# Nanobody mutations against a DUF995 domain-containing protein

The target is a DUF995 domain-containing protein from Hyphomicrobiales.

Target sequence: MTICKSARVRCQRGFRMITTFAWVASSFIAPAVAAAQSVEQPSGTRAMTAFEVYALYKNKSWQWVNGAGYMTDAGRQFSAWSEGEKGKTWAEGRWVISDTGALCLDATWHSEQGAFPAKTCFSHRLGGGTIYQKREPDGEWYVFRHANAREDDEAHKLVPSDLVSQQRDSIKTALGMTQLPQQ

Starting nanobody, numbered sequentially along its chain: EVQLVESGGGLVQPGGSLRLSCAASGFTFSSYTMSWVRQAPGKGLEWIGRIYTNGDTEYNPSLESLVTISRDNSKNTLYLQMNSLRAEDTATYYCAREDNDYPFPGLDSFDYWGQGTTVTVSS

In silico complex, binder last:
């Protein structure tokens, strides 16, 4: 049965639809799964090239449970919004790629509580047609896209359209208005 | 239950130095990226910097010359060294734990916060 080992990892990805991350309740799977995905690189893989990472992300919105980020080709601009337990945020910055297989989101995040410059990096490795991803430096490797595409691939959340600008602008306007009494 | 408890705040003269501590419990401290954040009276939150599990640091560029973050994993303790303090450094200082699985940076990447310790820079 779905012993939910997949379910613990994947059940929490079912999100109870309210989690700010890919999971809530935080979750943790039986130790066996964690041990299997320690910090080691997936064997039989190579780092993706900058061109491969570029092709994967250019002009796509990466959807998350509570937000999205948009990687514009022109000027390598990055914009984003999110909605979490501390309220709504918006971001602007750049996305940066490298031949070490990295994508870095280098942006300033704005909220009612303040502005935060932040850089979040993801490494990508390719083997047998499968893309593996890890959030640097402390995340675990996981399958981002299977060689034979699956409905539950994280890569499915990359959409070739702008799912960000309207929501980001709305949040930006709303946060600007909190500084003015006439609102 | 995750707990983060800051200490070391107090009154300090302009130009002085101060080291803040954050005692961590209820989780495997050495497995988490940790941050310092401050809030001056009447102002929004300002991120100071972070320290990764391997000891590498990243700082808010506007504060980089004034602060040093370190950690002692054997004591489950995070530190903030501040030098050449000015009146505008008067604030409540918080430590925060990063949620390493959250794909977006920003405040929502911090899943646990301490209660804060207050630093006052005044003659």
């Amino acid at each position: 049965m779905t012993i939910c080992k997949s379910a613990r990892v994947r059940c929490q990805r079912g999100f109870r639809m309210i989690t700010t991350f890919a999971w809530v309740a935080s979750s943790f799977i039986a130790p066996a799964v964690a041990a299997a995905q320690s910090v080691e690189q997936p064997s039989g893989t190579r780092a993706m090239t900058a061109f491969e990472v570029y092709a994967l992300y250019k002009n796509k919105s990466w959807q998350w449970v509570n937000g999205a980020g948009y990687m514009t080709d022109a000027g390598r601009q990055f914009s984003a919004w999110s909605e979490g337990e501390k309220g709504k945020t918006w971001a602007e910055g750049r996305w940066v790629i490298s031949d070490t297989g990295a994508l870095c989101l280098d942006a300033t995040w704005h909220s009612e509580q303040g502005a935060f410059p932040a850089k979040t990096c993801f490494s990508h490795r390719l083997g047998g047609g499968t893309i593996y991803q890890k959030r640097e430096p402390d995340g675990e490797w996981y399958v981002f896209r299977h060689a034979n595409a699956r409905e539950d691939d994280e890569a499915h959340k990359l959409v070739p359209s702008d799912l960000v600008s309207q929501q980001r602008d709305s949040i930006k306007t709303a946060l600007g208005m909190t500084q003015l009494p006439q609102q | 239950e995750v707990q983060l408890v800051e200490s070391g705040g107090g009154l300090v003269q302009p130009g002085g130095s101060l080291r803040l501590s954050c005692a961590a419990s209820g989780f495997t401290f050495s497995s988490y990226t940790m941050s310092w954040v401050r809030q001056a009276p009447g102002k929004g939150l300002e991120w100071i910097g972070r320290i990764y599990t391997n000891g590498d640091t990243e700082y808010n560029p506007s504060l980089e010359s004034l602060v040093t973050i370190s950690r002692d994993n054997s004591k489950n303790t995070l530190y903030l060294q501040m030098n050449s303090l000015r009146a505008e450094d008067t604030a409540t200082y918080y430590c925060a734990r990063e949620d390493n699985d959250y794909p977006f940076p920003g405040l929502d990447s911090f899943d646990y916060w301490g209660q804060g310790t207050t630093v006052t820079v005044s003659s």

Every structure and binding effect here is a computed prediction, plausible perhaps, but not measured.

## The three CDR loops

Problem 1. Y52R in CDR2 and P105Y in CDR3 are applied to the starting binder, which serves as the reference. It has no reliable placement on the target, so its contacts are unknown. How would these mutations change the predicted interaction?

Solution. They would weaken it, and both are dropped. This design cannot be placed reliably either, so no contacts explain the loss.

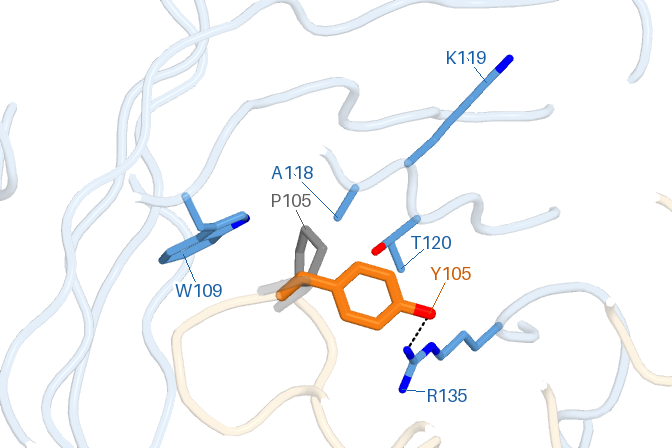
P105Y is shown with the old side chain in gray, the new one in orange, and target residues including Trp109, Thr120 and Arg135 in blue. The close-ups each come from a single predicted structure, whose polar contacts are dashed; the text goes by what most predictions agree on, which may be fewer bonds.

Problem 2. N100T and Y102P put a branched side chain and a rigid proline into CDR3. Is the target predicted to be bound less tightly?

Solution. Yes, less tightly. The binding position stays uncertain, and neither mutation can be blamed alone.

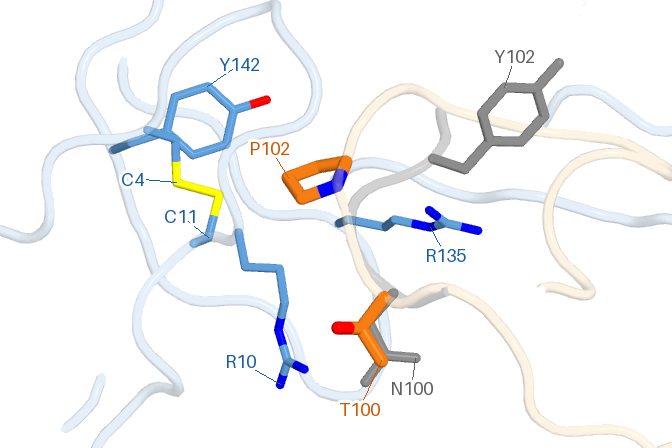
N100T and Y102P appear near target Arg10, Arg135 and Tyr142, with the old binder overlaid on the new pose.

Problem 3. T33I makes CDR1 more hydrophobic, while P105G frees the CDR3 backbone. Is the pair expected to enhance or reduce affinity?

Solution. It is expected to reduce it. No dependable interface emerges to show why.

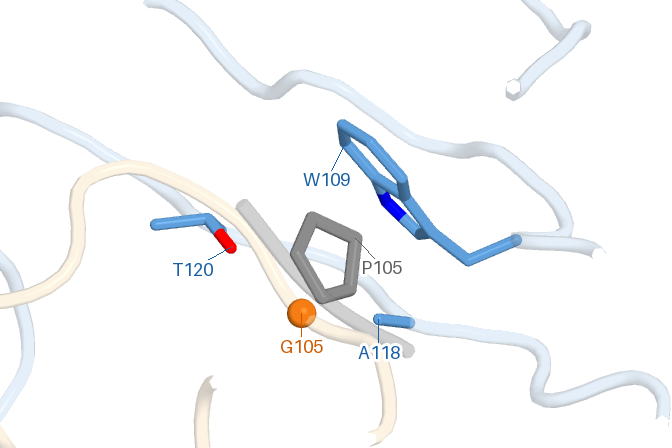
P105G is shown beside target Trp109, Ala118 and Thr120.

Problem 4. F110M trades an aromatic ring late in CDR3 for a flexible chain. Would it be a gain or a loss for predicted binding?

Solution. A loss, with the binder's placement still unresolved.

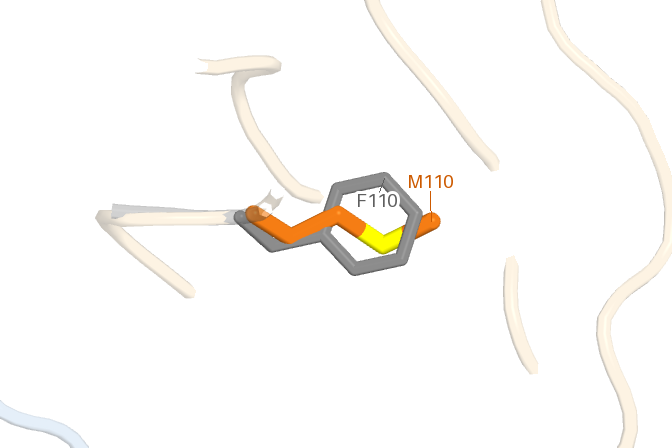
F110M is shown with the old binder overlaid on the new pose and no target residue near enough to draw.

Problem 5. T33Y puts a large aromatic residue into CDR1. Is this design predicted to bind worse than the reference?

Solution. Yes, worse. The modelled complex is too uncertain to supply a reason.

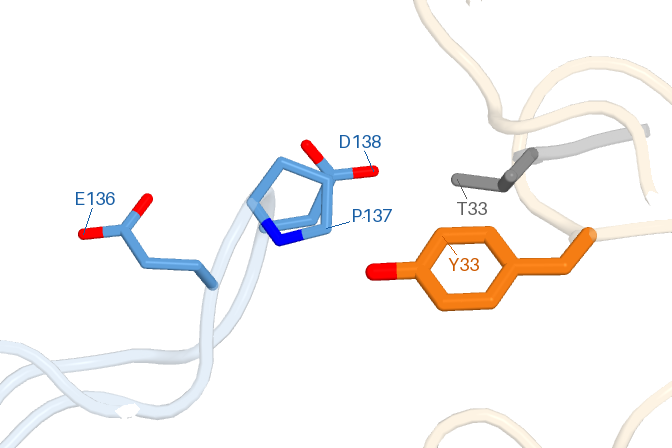
T33Y is shown beside target Glu136, Pro137 and Asp138.

Problem 6. T33Y is now paired with T53E, which adds a negative charge to CDR2. How would they change the modelled interaction?

Solution. They would weaken it. With or without the glutamate, binder Tyr33 yields no clear binding position.

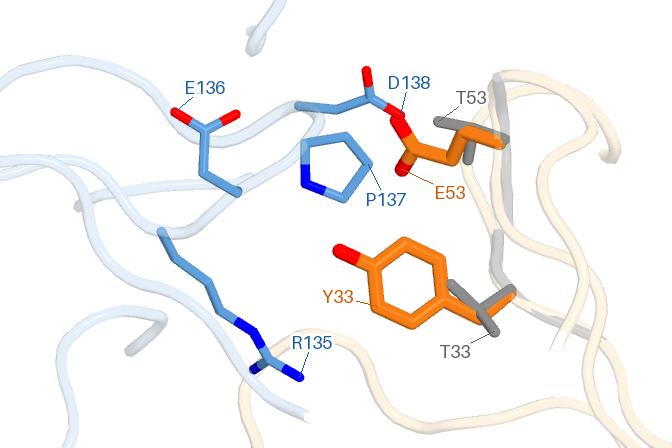
T33Y and T53E appear near target Arg135 through Asp138, with the old binder overlaid on the new pose.

Problem 7. N100K adds a positive charge to CDR3. Should we expect the target to be held less tightly?

Solution. Yes, a looser hold is predicted, again without trustworthy contacts to interpret.

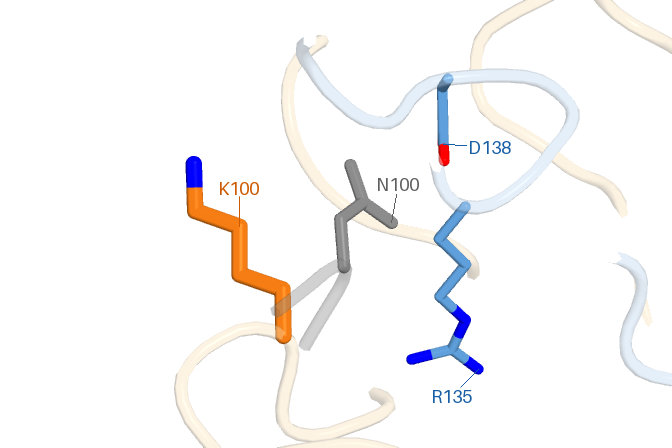
N100K is shown beside target Arg135 and Asp138.

Problem 8. E58S removes a charge from CDR2, and F104L makes an aromatic CDR3 position aliphatic. Is the expected effect affinity-enhancing or affinity-reducing?

Solution. It is expected to be reducing. The placement remains doubtful, and the two effects cannot be separated.

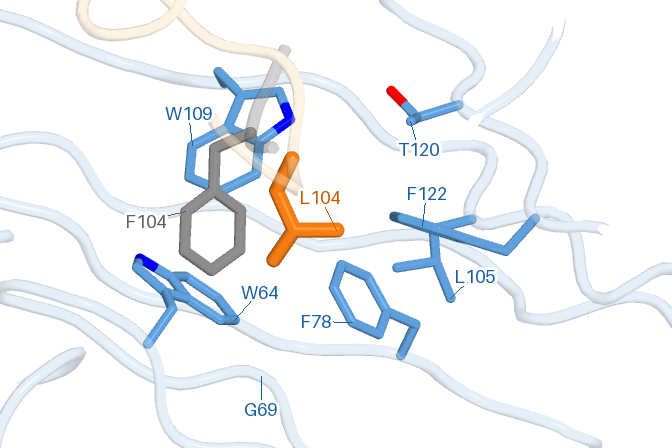
F104L is shown among target Trp64, Leu105, Trp109 and Phe122.

Problem 9. P105Y is made alone, replacing a CDR3 proline whose contacts are unknown. Would it be a gain or a loss for binding?

Solution. A predicted gain, and this design becomes the reference. The binder now has a defined position, where its Tyr105 rests against target Thr120 and Arg135 and makes a backbone hydrogen bond with Thr120. Tyrosine offers a broad ring and a backbone NH that proline lacks, and either may help. Glycine also restores the NH but loses in design 3, hinting that the ring matters, although T33I clouds that comparison. Design 1 differs from this one only by Y52R, which points to the arginine as its liability.

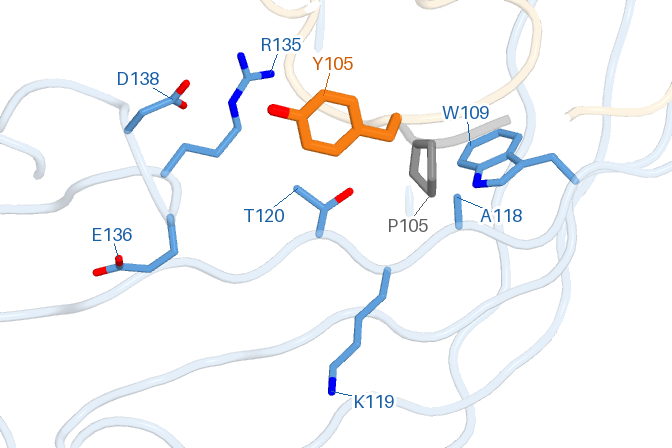
P105Y is shown with target Trp109, Thr120, Arg135 and their neighbors.

## CDR3 and the target's strands

Problem 10. Binder Phe104 lies against target Trp62, Trp64, Leu105, Thr120 and Phe122. After F104V, is the design predicted to bind worse than the reference?

Solution. No, it is predicted to bind better, and F104V is carried forward. The binder shifts, and its Val104 meets target Trp64 and Trp109. A compact hydrophobic side chain may let the loop settle more comfortably against these tryptophans, even though phenylalanine reaches farther.

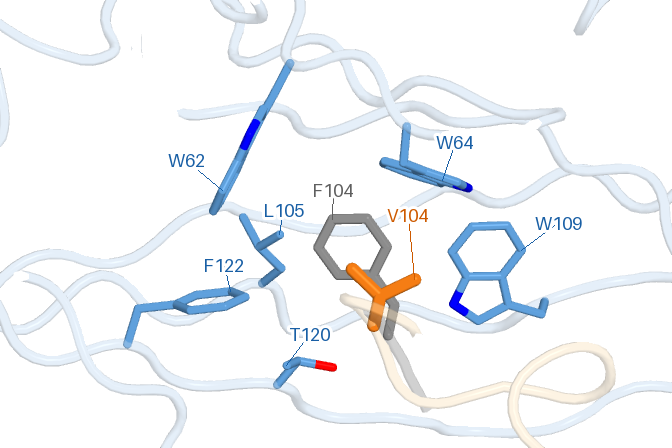
F104V is shown among target Trp62, Trp64, Trp109 and Phe122.

Problem 11. In CDR3, Leu107 touches target Lys86, Gln113 and Phe116, and binder Phe110 also touches Phe116. How would L107Y with F110M change the interaction?

Solution. They are predicted to strengthen it greatly, and both enter the reference. Binder Tyr107 keeps the leucine's partners and adds target Thr89 and Ser111, a polar patch that plausibly suits a ring bearing a hydroxyl. Binder Met110 stays on target Phe116 and gains a backbone hydrogen bond with Lys86.

The binder also moves. Its Pro103 gains a backbone hydrogen bond with target Arg135, while target Asp138 loses a hydrogen bond from binder Thr33 and packing from Thr53. The credit belongs to the pair: F110M alone loses in design 4, but that background is too different to settle its role here.

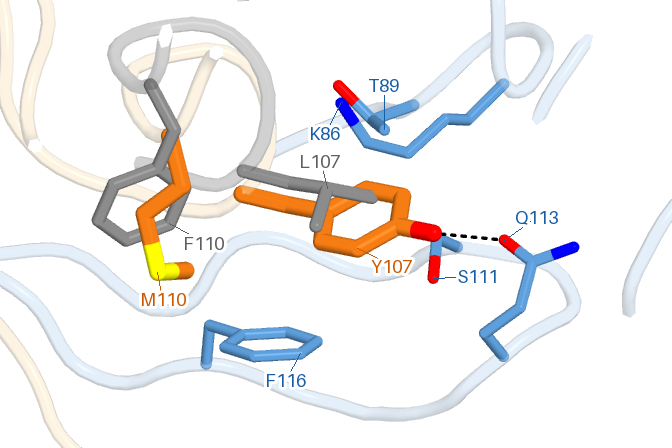
L107Y and F110M are shown with target Lys86, Thr89, Ser111, Gln113 and Phe116.

## CDR2 and the start of CDR3

Problem 12. Asn54 in CDR2 rests against target Asp138. Will the target be bound less tightly after N54F?

Solution. Yes, less tightly by prediction, so the asparagine stays. Binder Phe54 still touches target Asp138, but the pose changes. Binder Tyr102 gains a hydrogen bond to target Ser82, and binder Tyr105 loses one to target Arg135. A nonpolar ring is probably a poor neighbor for the aspartate.

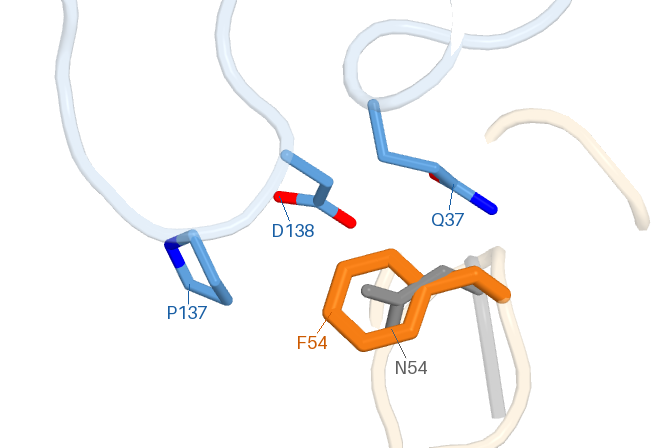
N54F appears near target Gln37, Pro137 and Asp138, with the old binder overlaid on the new pose.

Problem 13. N54E changes the same neighbor of target Asp138, while D99Y replaces a CDR3 aspartate that only grazes target Arg135. Are they expected to enhance or reduce affinity?

Solution. They are expected to reduce it, and neither is kept. Binder Glu54 scarcely reaches target Asp138, binder Tyr99 finds no consistent partner, and binder Pro103 loses its backbone bond with target Arg135. Repulsion from Asp138 and lost attraction to Arg135 are both possible causes.

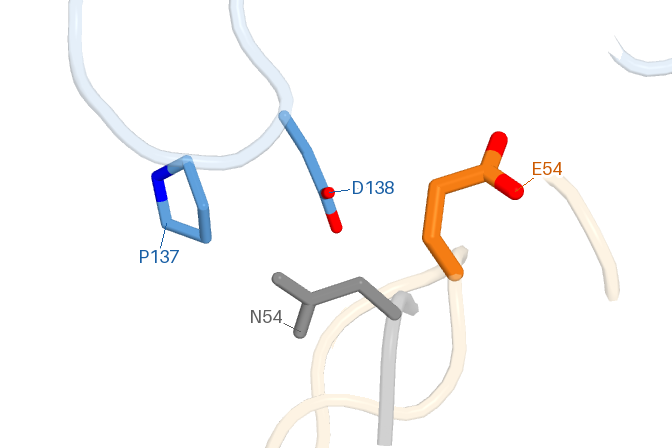
N54E is shown beside target Pro137 and Asp138.

Problem 14. In CDR3, Asp101 brushes target Lys5 and Arg16, while binder Pro103 sits on target Trp64 and bonds through the backbone with Arg135. Would D101W with P103Q be a gain or a loss?

Solution. A predicted loss, leaving the reference unchanged. Binder Trp101 lies against target Arg10, and binder Gln103 keeps the Trp64 contact but lacks the Arg135 bond. The binder moves, restoring its Thr33 hydrogen bond and Thr53 packing at target Asp138. Proline may hold the loop in a useful shape, though neither mutation is tested alone.

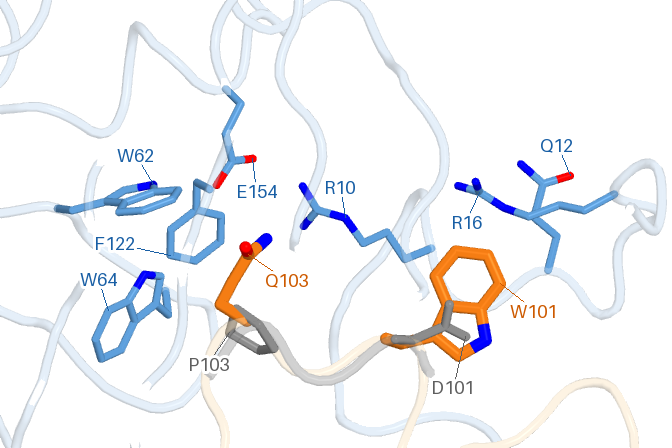
D101W and P103Q are shown with target Arg10, Arg16, Trp62 and Trp64.

## Central CDR3 and neighboring CDR1

Problem 15. Binder Val104 now contacts target Trp64, Trp109 and Thr120. Does V104T make a worse binder than the reference?

Solution. Yes, it is predicted to bind worse, and valine stays. Binder Thr104 retains only target Thr120, and the backbone bond between binder Pro103 and target Arg135 disappears. Threonine has nearly valine's shape, with a hydroxyl replacing a methyl, so the tryptophans likely need a nonpolar partner.

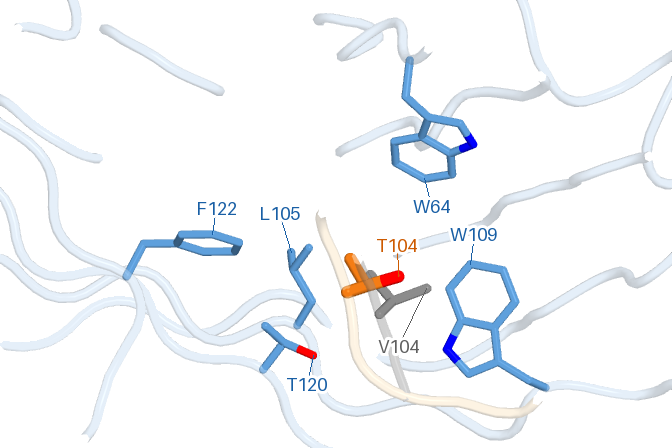
V104T is shown among target Trp64, Trp109, Thr120 and Phe122.

Problem 16. Tyr32 in CDR1 has no persistent contact with the target. How would Y32L change the interaction?

Solution. It likely wouldn't: predicted binding is about the same, and the reference stands. Binder Leu32 finds no lasting partner either, suggesting that this position contributes little.

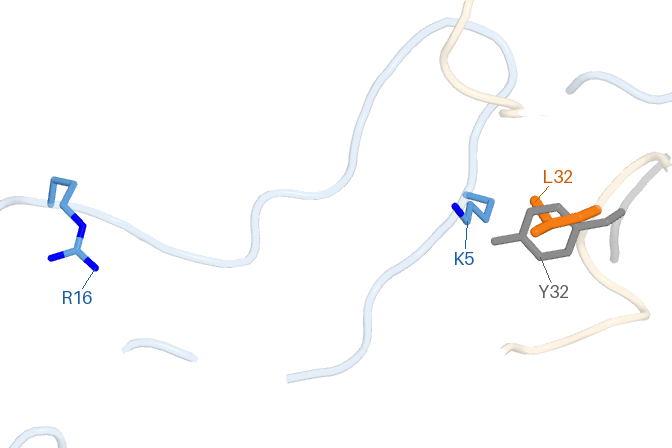
Y32L is shown with target Lys5 and Arg16.

Problem 17. Asp108 in CDR3 hydrogen-bonds to target Ser82. Will the target be bound less tightly after D108P?

Solution. Yes, far less tightly in the prediction, and the mutation is dropped. Binder Pro108 lies against target Phe116 and Ala118 in an altered pose. Binder Tyr107 now reaches target Trp109, which loses its packing with binder Val104 and its backbone bond with Tyr105. Binder Tyr102 also loses its backbone bond with target Arg135. Besides removing the Ser82 bond, proline probably forces the loop into a different shape.

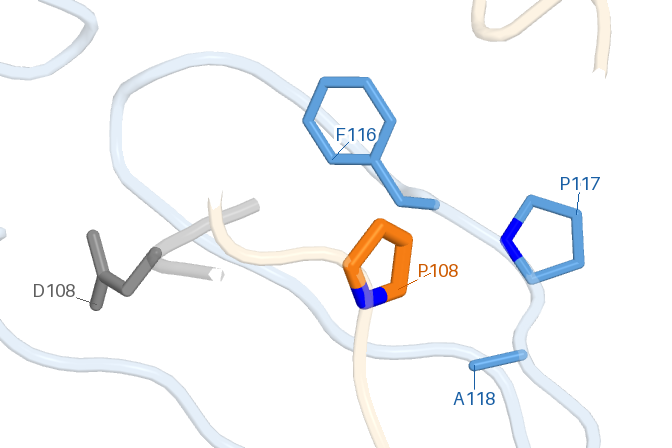
D108P appears near target Phe116, Pro117 and Ala118, with the old binder overlaid on the new pose.

## The whole interface

The best design is design 11, which carries F104V, P105Y, L107Y and F110M. It is predicted to bind far better than the start, and its interface is modelled with confidence.

Its sequence: EVQLVESGGGLVQPGGSLRLSCAASGFTFSSYTMSWVRQAPGKGLEWIGRIYTNGDTEYNPSLESLVTISRDNSKNTLYLQMNSLRAEDTATYYCAREDNDYPVYGYDSMDYWGQGTTVTVSS

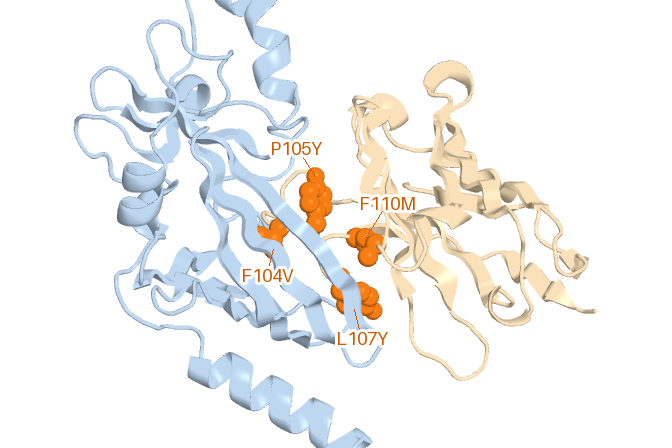
The final complex is shown with the target in pale blue, the binder in pale orange and the mutated side chains as orange spheres.

The predictions favor a CDR3 that lies against the target's strands, combining backbone hydrogen bonds with close packing. Binder position 104 does best with a small, nonpolar valine against target Trp64 and Trp109. Tyrosine suits position 105, where it packs against target Thr120 and Arg135, hydrogen-bonds to Arg135 and makes backbone bonds with Trp109 and Thr120. Binder Tyr107 and Met110 are favored as a pair, covering target Phe116 and the polar residues nearby.

Unchanged residues complete the modelled interface. Binder Tyr102 and Pro103 make backbone bonds with target Arg135, and binder Asp108 bonds to target Ser82. In CDR2, Tyr52, Thr53 and Asn54 meet the target loop around Asp138. Framework residues Val37, Leu45 and Trp47 give target Phe116 a hydrophobic surface, and Leu45 pairs backbone to backbone with target Gln113.

The predictions argue most strongly against proline at binder position 108, and also against polar threonine at 104, phenylalanine at 54 and arginine at 52. More tentatively, since the evidence comes from paired mutations, they favor keeping binder Pro103 and a small, neutral, polar side chain beside target Asp138.